A tyrosine on one of the target's helices stands out at this site, among neighbors that include leucines, a valine and several acidic residues. The target is an N-acetyltransferase domain-containing protein from Pseudomonas, and its partner is an 80-residue minibinder.

Target sequence: MQTRLVGYHDLDPHQCQQLEKLEVTPEQTQFSGDIYTALNTLLVNPNPNVCGFVLLADERPLGFFLLKRGDCLPHWAQEELAATLHALQIDRREQGKGLGKACLQALPAALSLKWPDITQLMLSVDADNSAAIGLYVGQGWIDTGEAYRGRIGFERRLVLKL

Starting binder: MSDAEILRGARRLARRIRRKLRELRRQYEANEGDDGRRRRLRSAMQFYQLLQRRLRDLVRDRDFEFLPYFIEFSNEHLDQ

Folding the sequences together gives this model.
Amino acid sequence: MQTRLVGYHDLDPHQCQQLEKLEVTPEQTQFSGDIYTALNTLLVNPNPNVCGFVLLADERPLGFFLLKRGDCLPHWAQEELAATLHALQIDRREQGKGLGKACLQALPAALSLKWPDITQLMLSVDADNSAAIGLYVGQGWIDTGEAYRGRIGFERRLVLKL
Amino acid sequence: MSDAEILRGARRLARRIRRKLRELRRQYEANEGDDGRRRRLRSAMQFYQLLQRRLRDLVRDRDFEFLPYFIEFSNEHLDQ
Repeated sequence: MQTRLVGYHDLDPHQCQQLEKLEVTPEQTQFSGDIYTALNTLLVNPNPNVCGFVLLADERPLGFFLLKRGDCLPHWAQEELAATLHALQIDRREQGKGLGKACLQALPAALSLKWPDITQLMLSVDADNSAAIGLYVGQGWIDTGEAYRGRIGFERRLVLKL
Repeated sequence: MSDAEILRGARRLARRIRRKLRELRRQYEANEGDDGRRRRLRSAMQFYQLLQRRLRDLVRDRDFEFLPYFIEFSNEHLDQ
């Protein structure tokens, strides 16, 4: 299975229709949201400080996330030359195949091409989302403490220095 | 919730999406010469066309597990 990370706006029309069918479990929706909430953020009020990326696996869009920078940074990530990772989703039918790891492995190169001045990535993750924390820490992200009290519980701030 | 109730909600949502797209199209036509506003309106129309397309597919495929989620989310975004 070959994977590559592309910008949302680089998808062809068929891939766009495939991405629209991306689903996570109801349980996962409470942590990452769903594809429609993420696409709403990207499309309804477009902002150059927000971009979307799609993980293609054998040219099929099976993963998605948003990056934000500048005036779109959340209050817990107000750092110089930082970007934040949001809404990381892998289609539930293809989970357990290393696609989340593939997203995170490809992310620094994709970010360098899109926003070469960014020197660190940050994210928040629910302290109870052990699967996501394990994935991020396994890819070199560092837990830097409590980011904020979220909708569900406390959120941890994780940082990746580039 | 019964399948029939879900389908009634889907029909109501379809009407709401159509109304939203007509509103955005009218705004688009009213802003000739304002390229920035027209680009933002096209982007918003793209989103609601996506919702319209997905709703059609979910109903056709009788995806009653996902439809309630989709209907609730879509209505929340239309309420803005």

That tyrosine is the target's Y36, and the binder faces it with helices 2 and 3. All structures and binding changes here come from computer prediction, with no laboratory measurement. Each step alters the baseline, meaning the best design so far.

## Step 1: L50S

Problem: What happens when L50S puts a serine in binder helix 2?

Solution: The variant is predicted to bind far worse. Leucine rests against the target's E20 and Y36, and with serine no reliable complex emerges, probably because nonpolar bulk is lost.

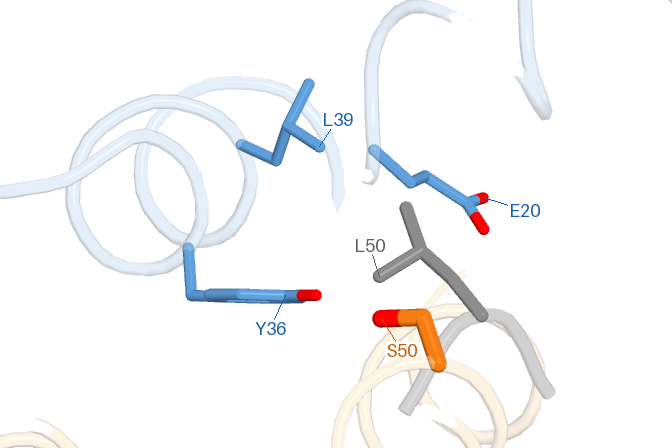
L50S beside target E20, Y36 and L39, with the old side chain gray, the new one orange and target residues blue. Dashes in these pictures mark polar contacts in a single prediction; the text follows the consensus of the predictions, so the two can differ.

## Step 2: S43V, A44Y

Problem: How do the helix 2 neighbors S43V and A44Y fare?

Solution: They are expected to reduce affinity sharply, leaving the binder's placement uncertain. Valine cannot make serine's hydrogen bond to the target's L43 backbone, and tyrosine may crowd target L43 and V44, which alanine only grazes.

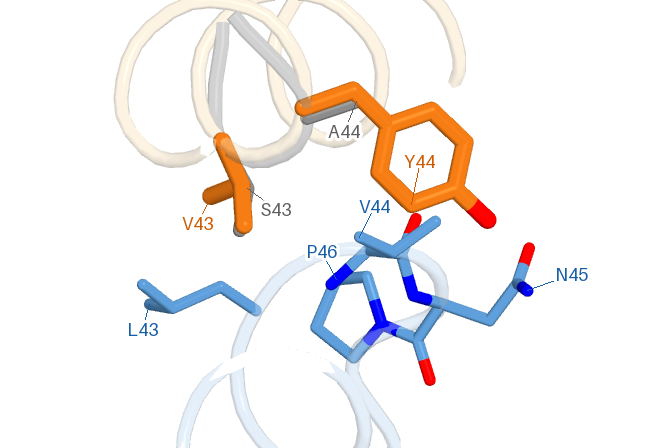
S43V and A44Y, overlaid on the earlier pose, near target L43, V44 and P46.

## Step 3: R40N

Problem: What does R40N, a shorter, neutral side chain in helix 2, do?

Solution: It is expected to enhance affinity and enters the baseline. Both side chains lie against the target's P46, so the contacts do not explain the gain.

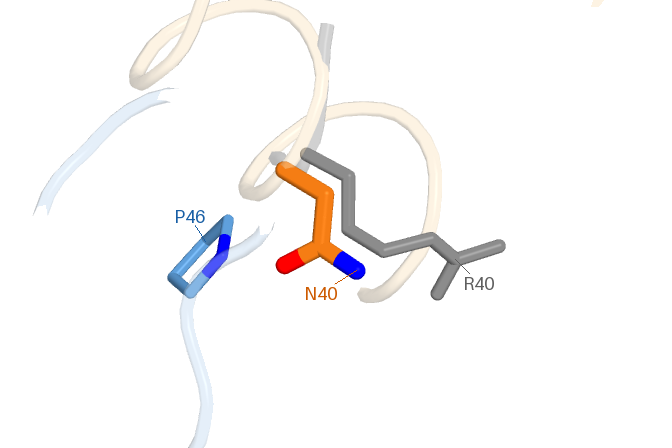
R40N beside target P46.

## Step 4: Y69G

Problem: What if Y69G removes a side chain from helix 3?

Solution: Predicted binding is worse. Glycine makes no lasting contact, so losing tyrosine's hydrogen bond to the target's D34 is the likely cost.

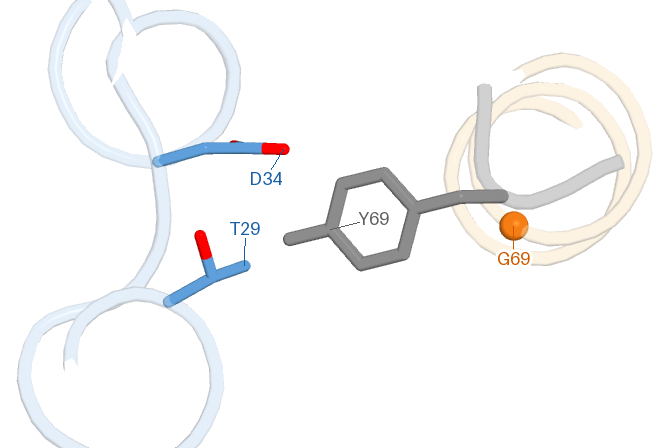
Y69G near target T29 and D34.

## Step 5: N40L, F47V

Problem: How does helix 2 respond to N40L with F47V?

Solution: Predicted affinity falls steeply, with no dependable binding position. Binder N40 touches only target P46, while F47 spans target L39, N40, L43 and V44. Valine may be too small for that patch, though neither substitution is tested alone.

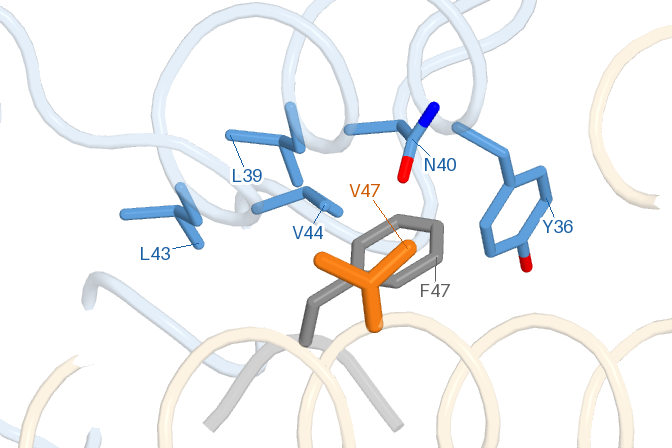
F47V among target L39, N40, L43 and V44.

## Step 6: R54D, Y69E, F70V

Problem: What follows from R54D in helix 2 with Y69E and F70V in helix 3?

Solution: This design is predicted to bind much worse and has no convincing fit. R54 forms a salt bridge with target E23, Y69 hydrogen-bonds to target D34, and both R54 and F70 contact target Y36. The new acids plausibly repel the target's own, while valine offers less cover.

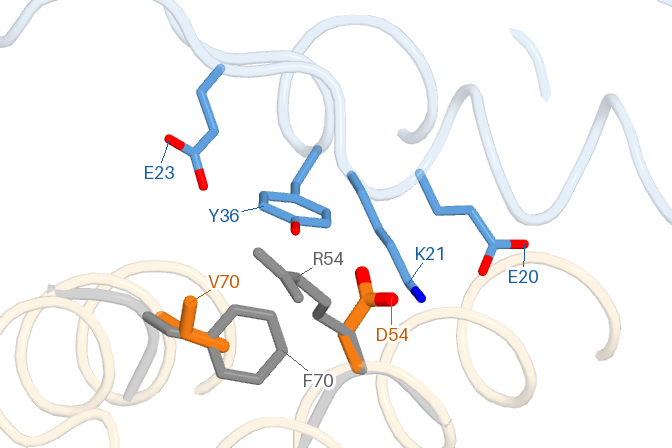
R54D and F70V, overlaid on the earlier pose, near target K21, E23 and Y36.

## Step 7: Y48L, R53T, H77Y

Problem: What about Y48L and R53T in helix 2, plus H77Y in helix 3?

Solution: A large drop in affinity is expected. In the baseline, Y48 brushes target V44, R53 pairs with target E20, and H77 leans on target N40. The variant cannot be placed reliably, so the blame stays unassigned.

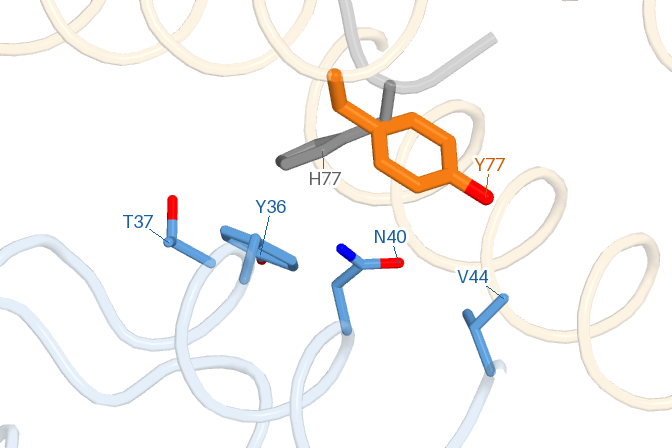
H77Y near target T37 and N40.

## Step 8: L50K

Problem: How does a positive charge in helix 2, L50K, affect binding?

Solution: It is expected to reduce affinity greatly. Lysine could in principle pair with target E20, but no trustworthy complex forms. Leucine's nonpolar contact with target Y36 apparently matters more.

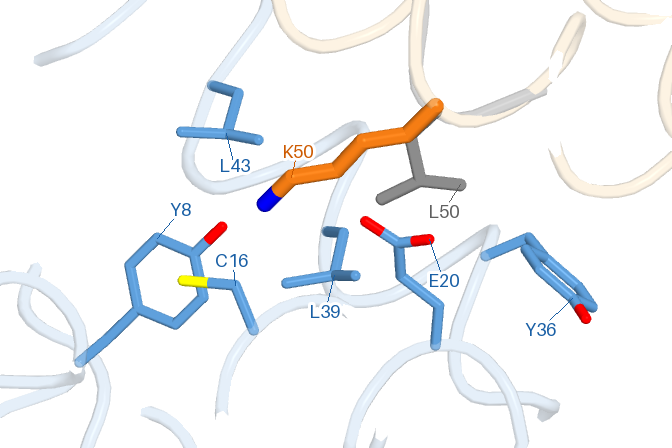
L50K, overlaid on the earlier pose, near target E20, Y36 and L39.

## Step 9: F47Q

Problem: What happens when F47Q trades a ring for an amide in helix 2?

Solution: The binder is predicted to bind far worse and loses its defined position. Polar glutamine probably suits the target's L39, L43 and V44 poorly compared with a broad hydrophobic ring.

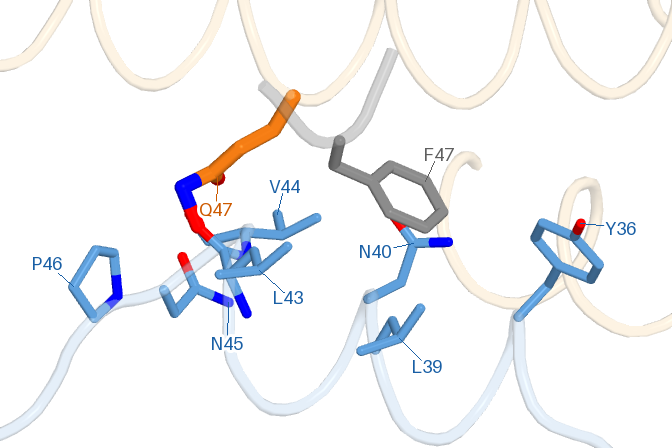
F47Q among target L39, N40, L43 and V44.

## Step 10: N40I, L51Y, Y69H

Problem: Where do N40I and L51Y in helix 2, with Y69H in helix 3, lead?

Solution: They lead to much weaker predicted binding and an unresolved interface. The original residues respectively touch target P46, skim Y36 and hydrogen-bond to D34. Histidine may miss that bond, or the new tyrosine may crowd its surroundings.

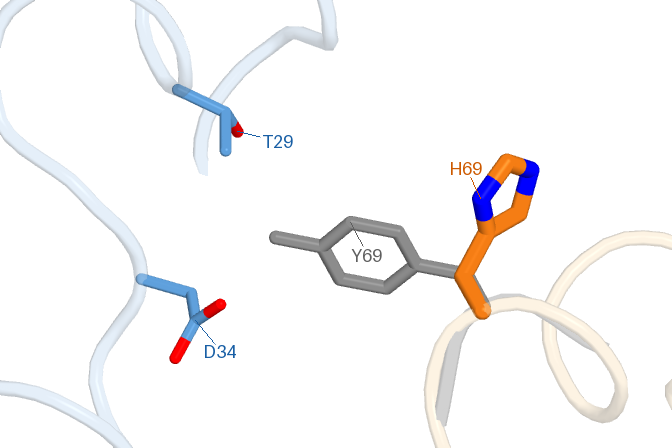
Y69H, overlaid on the earlier pose, near target T29 and D34.

## Step 11: R53N

Problem: What does R53N in helix 2 do alone?

Solution: It is expected to reduce affinity. Arginine's salt bridge with target E20 gives way to no stable contact, suggesting that reach and charge count here.

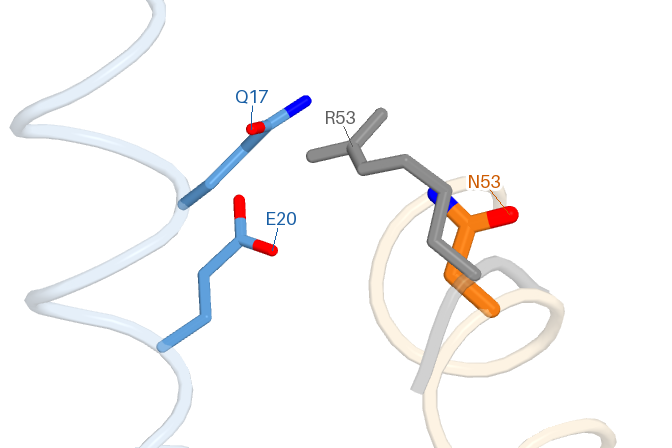
R53N near target Q17 and E20.

## Step 12: Q46L, L50N, R53N

Problem: And if R53N comes with Q46L and L50N along the same helix?

Solution: Predicted binding is far worse, with no settled arrangement. Beyond the salt bridge, the design gives up Q46's hydrogen bond to target Y8 and puts a polar group where leucine meets target Y36. Either could deepen the loss.

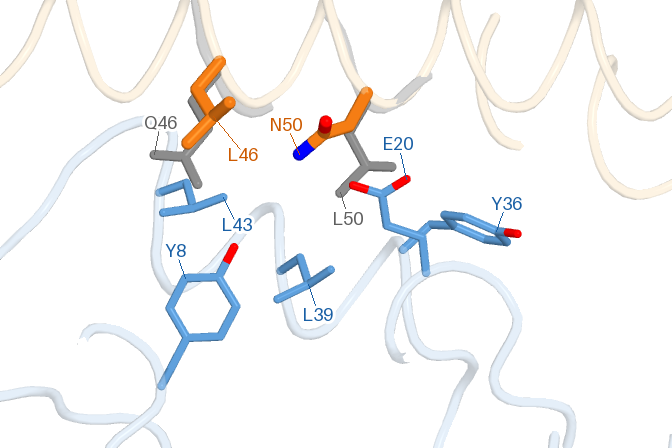
L50N and Q46L, overlaid on the earlier pose, near target Y8, E20 and Y36.

## Step 13: A44S, L50Y, R54P

Problem: How does helix 2 take A44S, L50Y and R54P?

Solution: Affinity is expected to fall heavily, and no credible complex appears. In this baseline, A44 touches target V44 and shares a backbone hydrogen bond with target L43, while L50 and R54 both meet target Y36. Proline may disrupt the helix, and tyrosine may be too bulky.

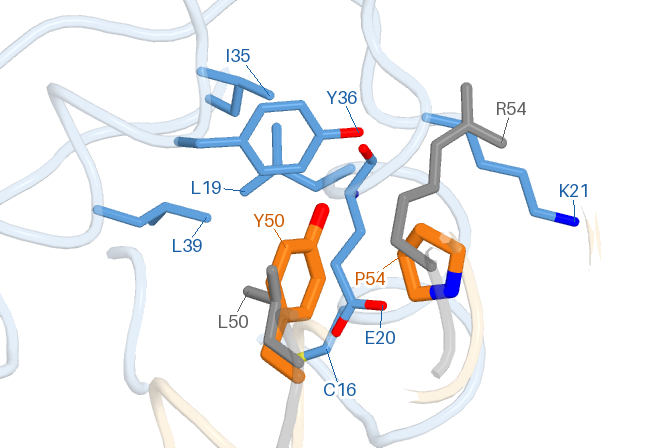
L50Y and R54P, overlaid on the earlier pose, near target E20, K21 and Y36.

## Step 14: F47Y, L50I

Problem: What comes of pairing F47Y and L50I in helix 2?

Solution: The design is predicted to bind far better and becomes the baseline. Y47 keeps phenylalanine's contacts, also touches target Y36 and hydrogen-bonds to its backbone. I50 retains leucine's contact with target E20 but not Y36. Both roughly preserve size, and neither can take sole credit.

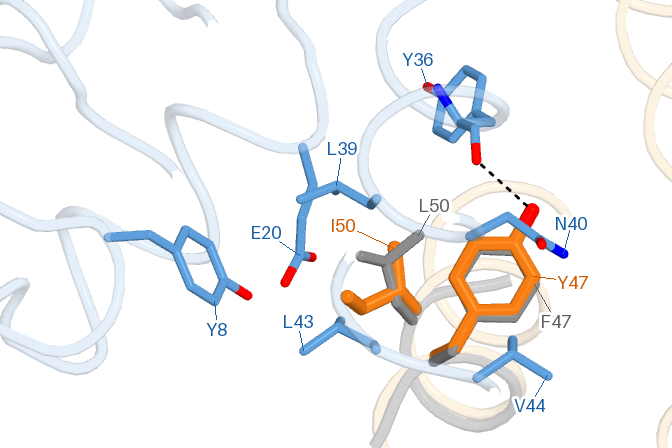
F47Y and L50I near target E20, Y36, L39 and L43.

## Step 15: N40F, Y69T

Problem: What results from N40F in helix 2 and Y69T in helix 3?

Solution: The pair is expected to reduce affinity substantially. F40 reaches target N45 as well as P46, but T69 loses the contact that Y69 now makes with target T29. An added contact need not mean a better design.

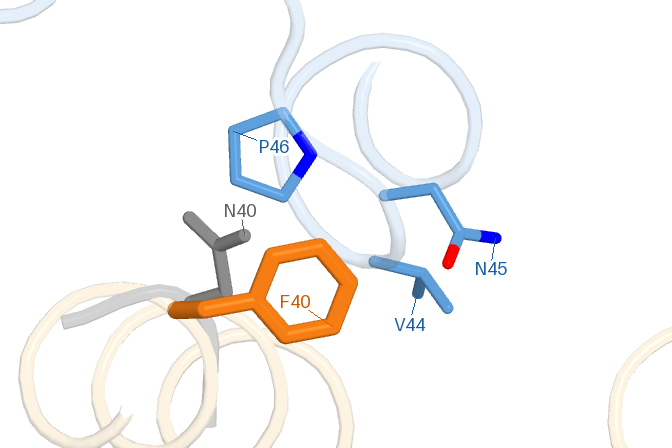
N40F near target V44, N45 and P46.

## Step 16: I50W

Problem: What does the larger side chain of I50W do in helix 2?

Solution: Much worse binding is predicted. Isoleucine fits against target E20, whereas tryptophan leaves the binder without a clear placement, perhaps for lack of room.

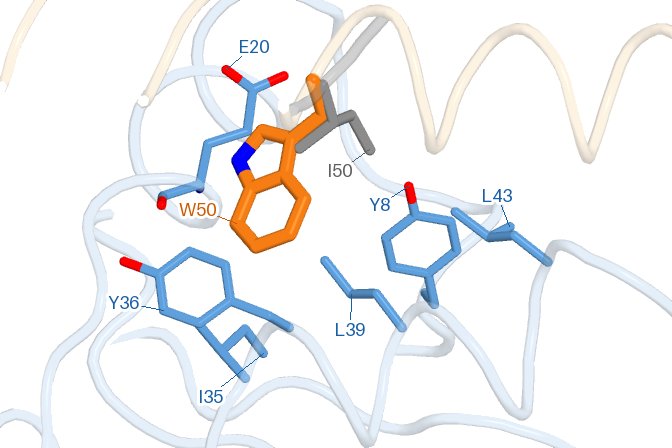
I50W near target E20, Y36 and L39.

## Step 17: Y47F, F66R, F73K

Problem: How do Y47F in helix 2 and F66R and F73K in helix 3 fare together?

Solution: They are expected to enhance affinity greatly, and all are kept. F47 loses the backbone hydrogen bond but holds the same patch. F66 lay against target E23 and Y36, and R66 now forms a salt bridge with E23 while binder R54 loses its own. K73 only grazes target D34 and T37, where F73 rested on D34. Added positive charge may suit this acidic region, though no substitution is isolated.

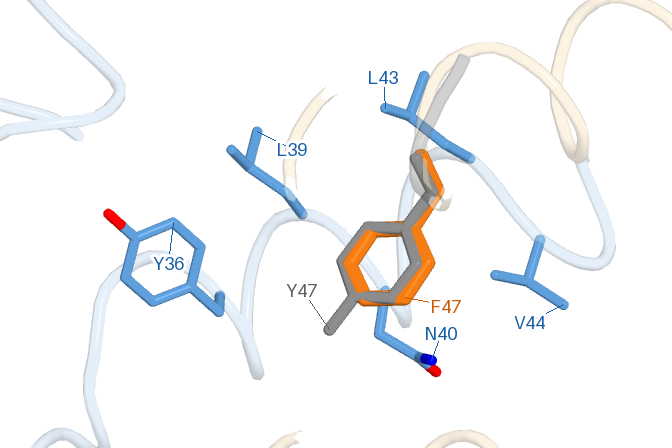
Y47F among target Y36, L39, N40, L43 and V44.

## What this target favors

The design from step 17 ranks best and is predicted to bind far better than the start. It carries R40N, L50I, F66R and F73K.

Final binder: MSDAEILRGARRLARRIRRKLRELRRQYEANEGDDGRRRNLRSAMQFYQILQRRLRDLVRDRDFERLPYFIEKSNEHLDQ

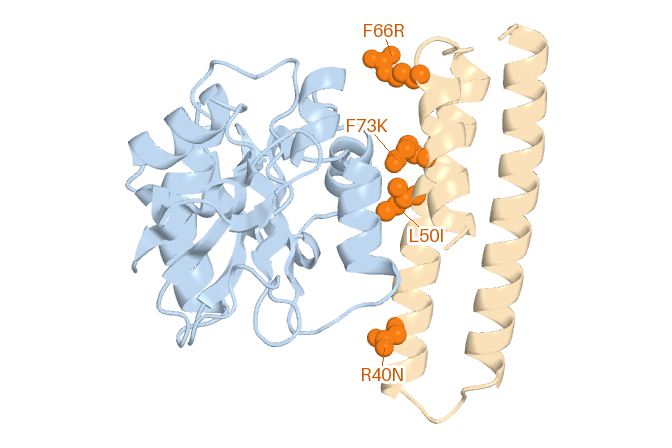
The final complex, with the target pale blue, the binder pale orange and side chains that differ from the start as orange spheres.

The predictions favor a hydrophobic center on binder helix 2. Position 47 wants an aromatic ring over target L39, L43 and V44, and position 50 a medium aliphatic side chain, leucine or isoleucine. Binder L51, R54 and F70 help surround target Y36.

Around that center, they favor partners for the target's acids: R53 for E20, Y69 for D34 and, less certainly, R66 for E23. Binder S43, Q46 and H77 add hydrogen bonds to the target's L43 backbone, Y8 and N40, though none is tested alone. At binder position 40, asparagine is preferred to arginine.

The predictions disfavor small polar, charged or very bulky residues at 50, loss of the ring at 47, and short replacements at 53 or 69. Proline within helix 2 and acids facing the target's acids also look unwise, although that evidence comes only from combined substitutions.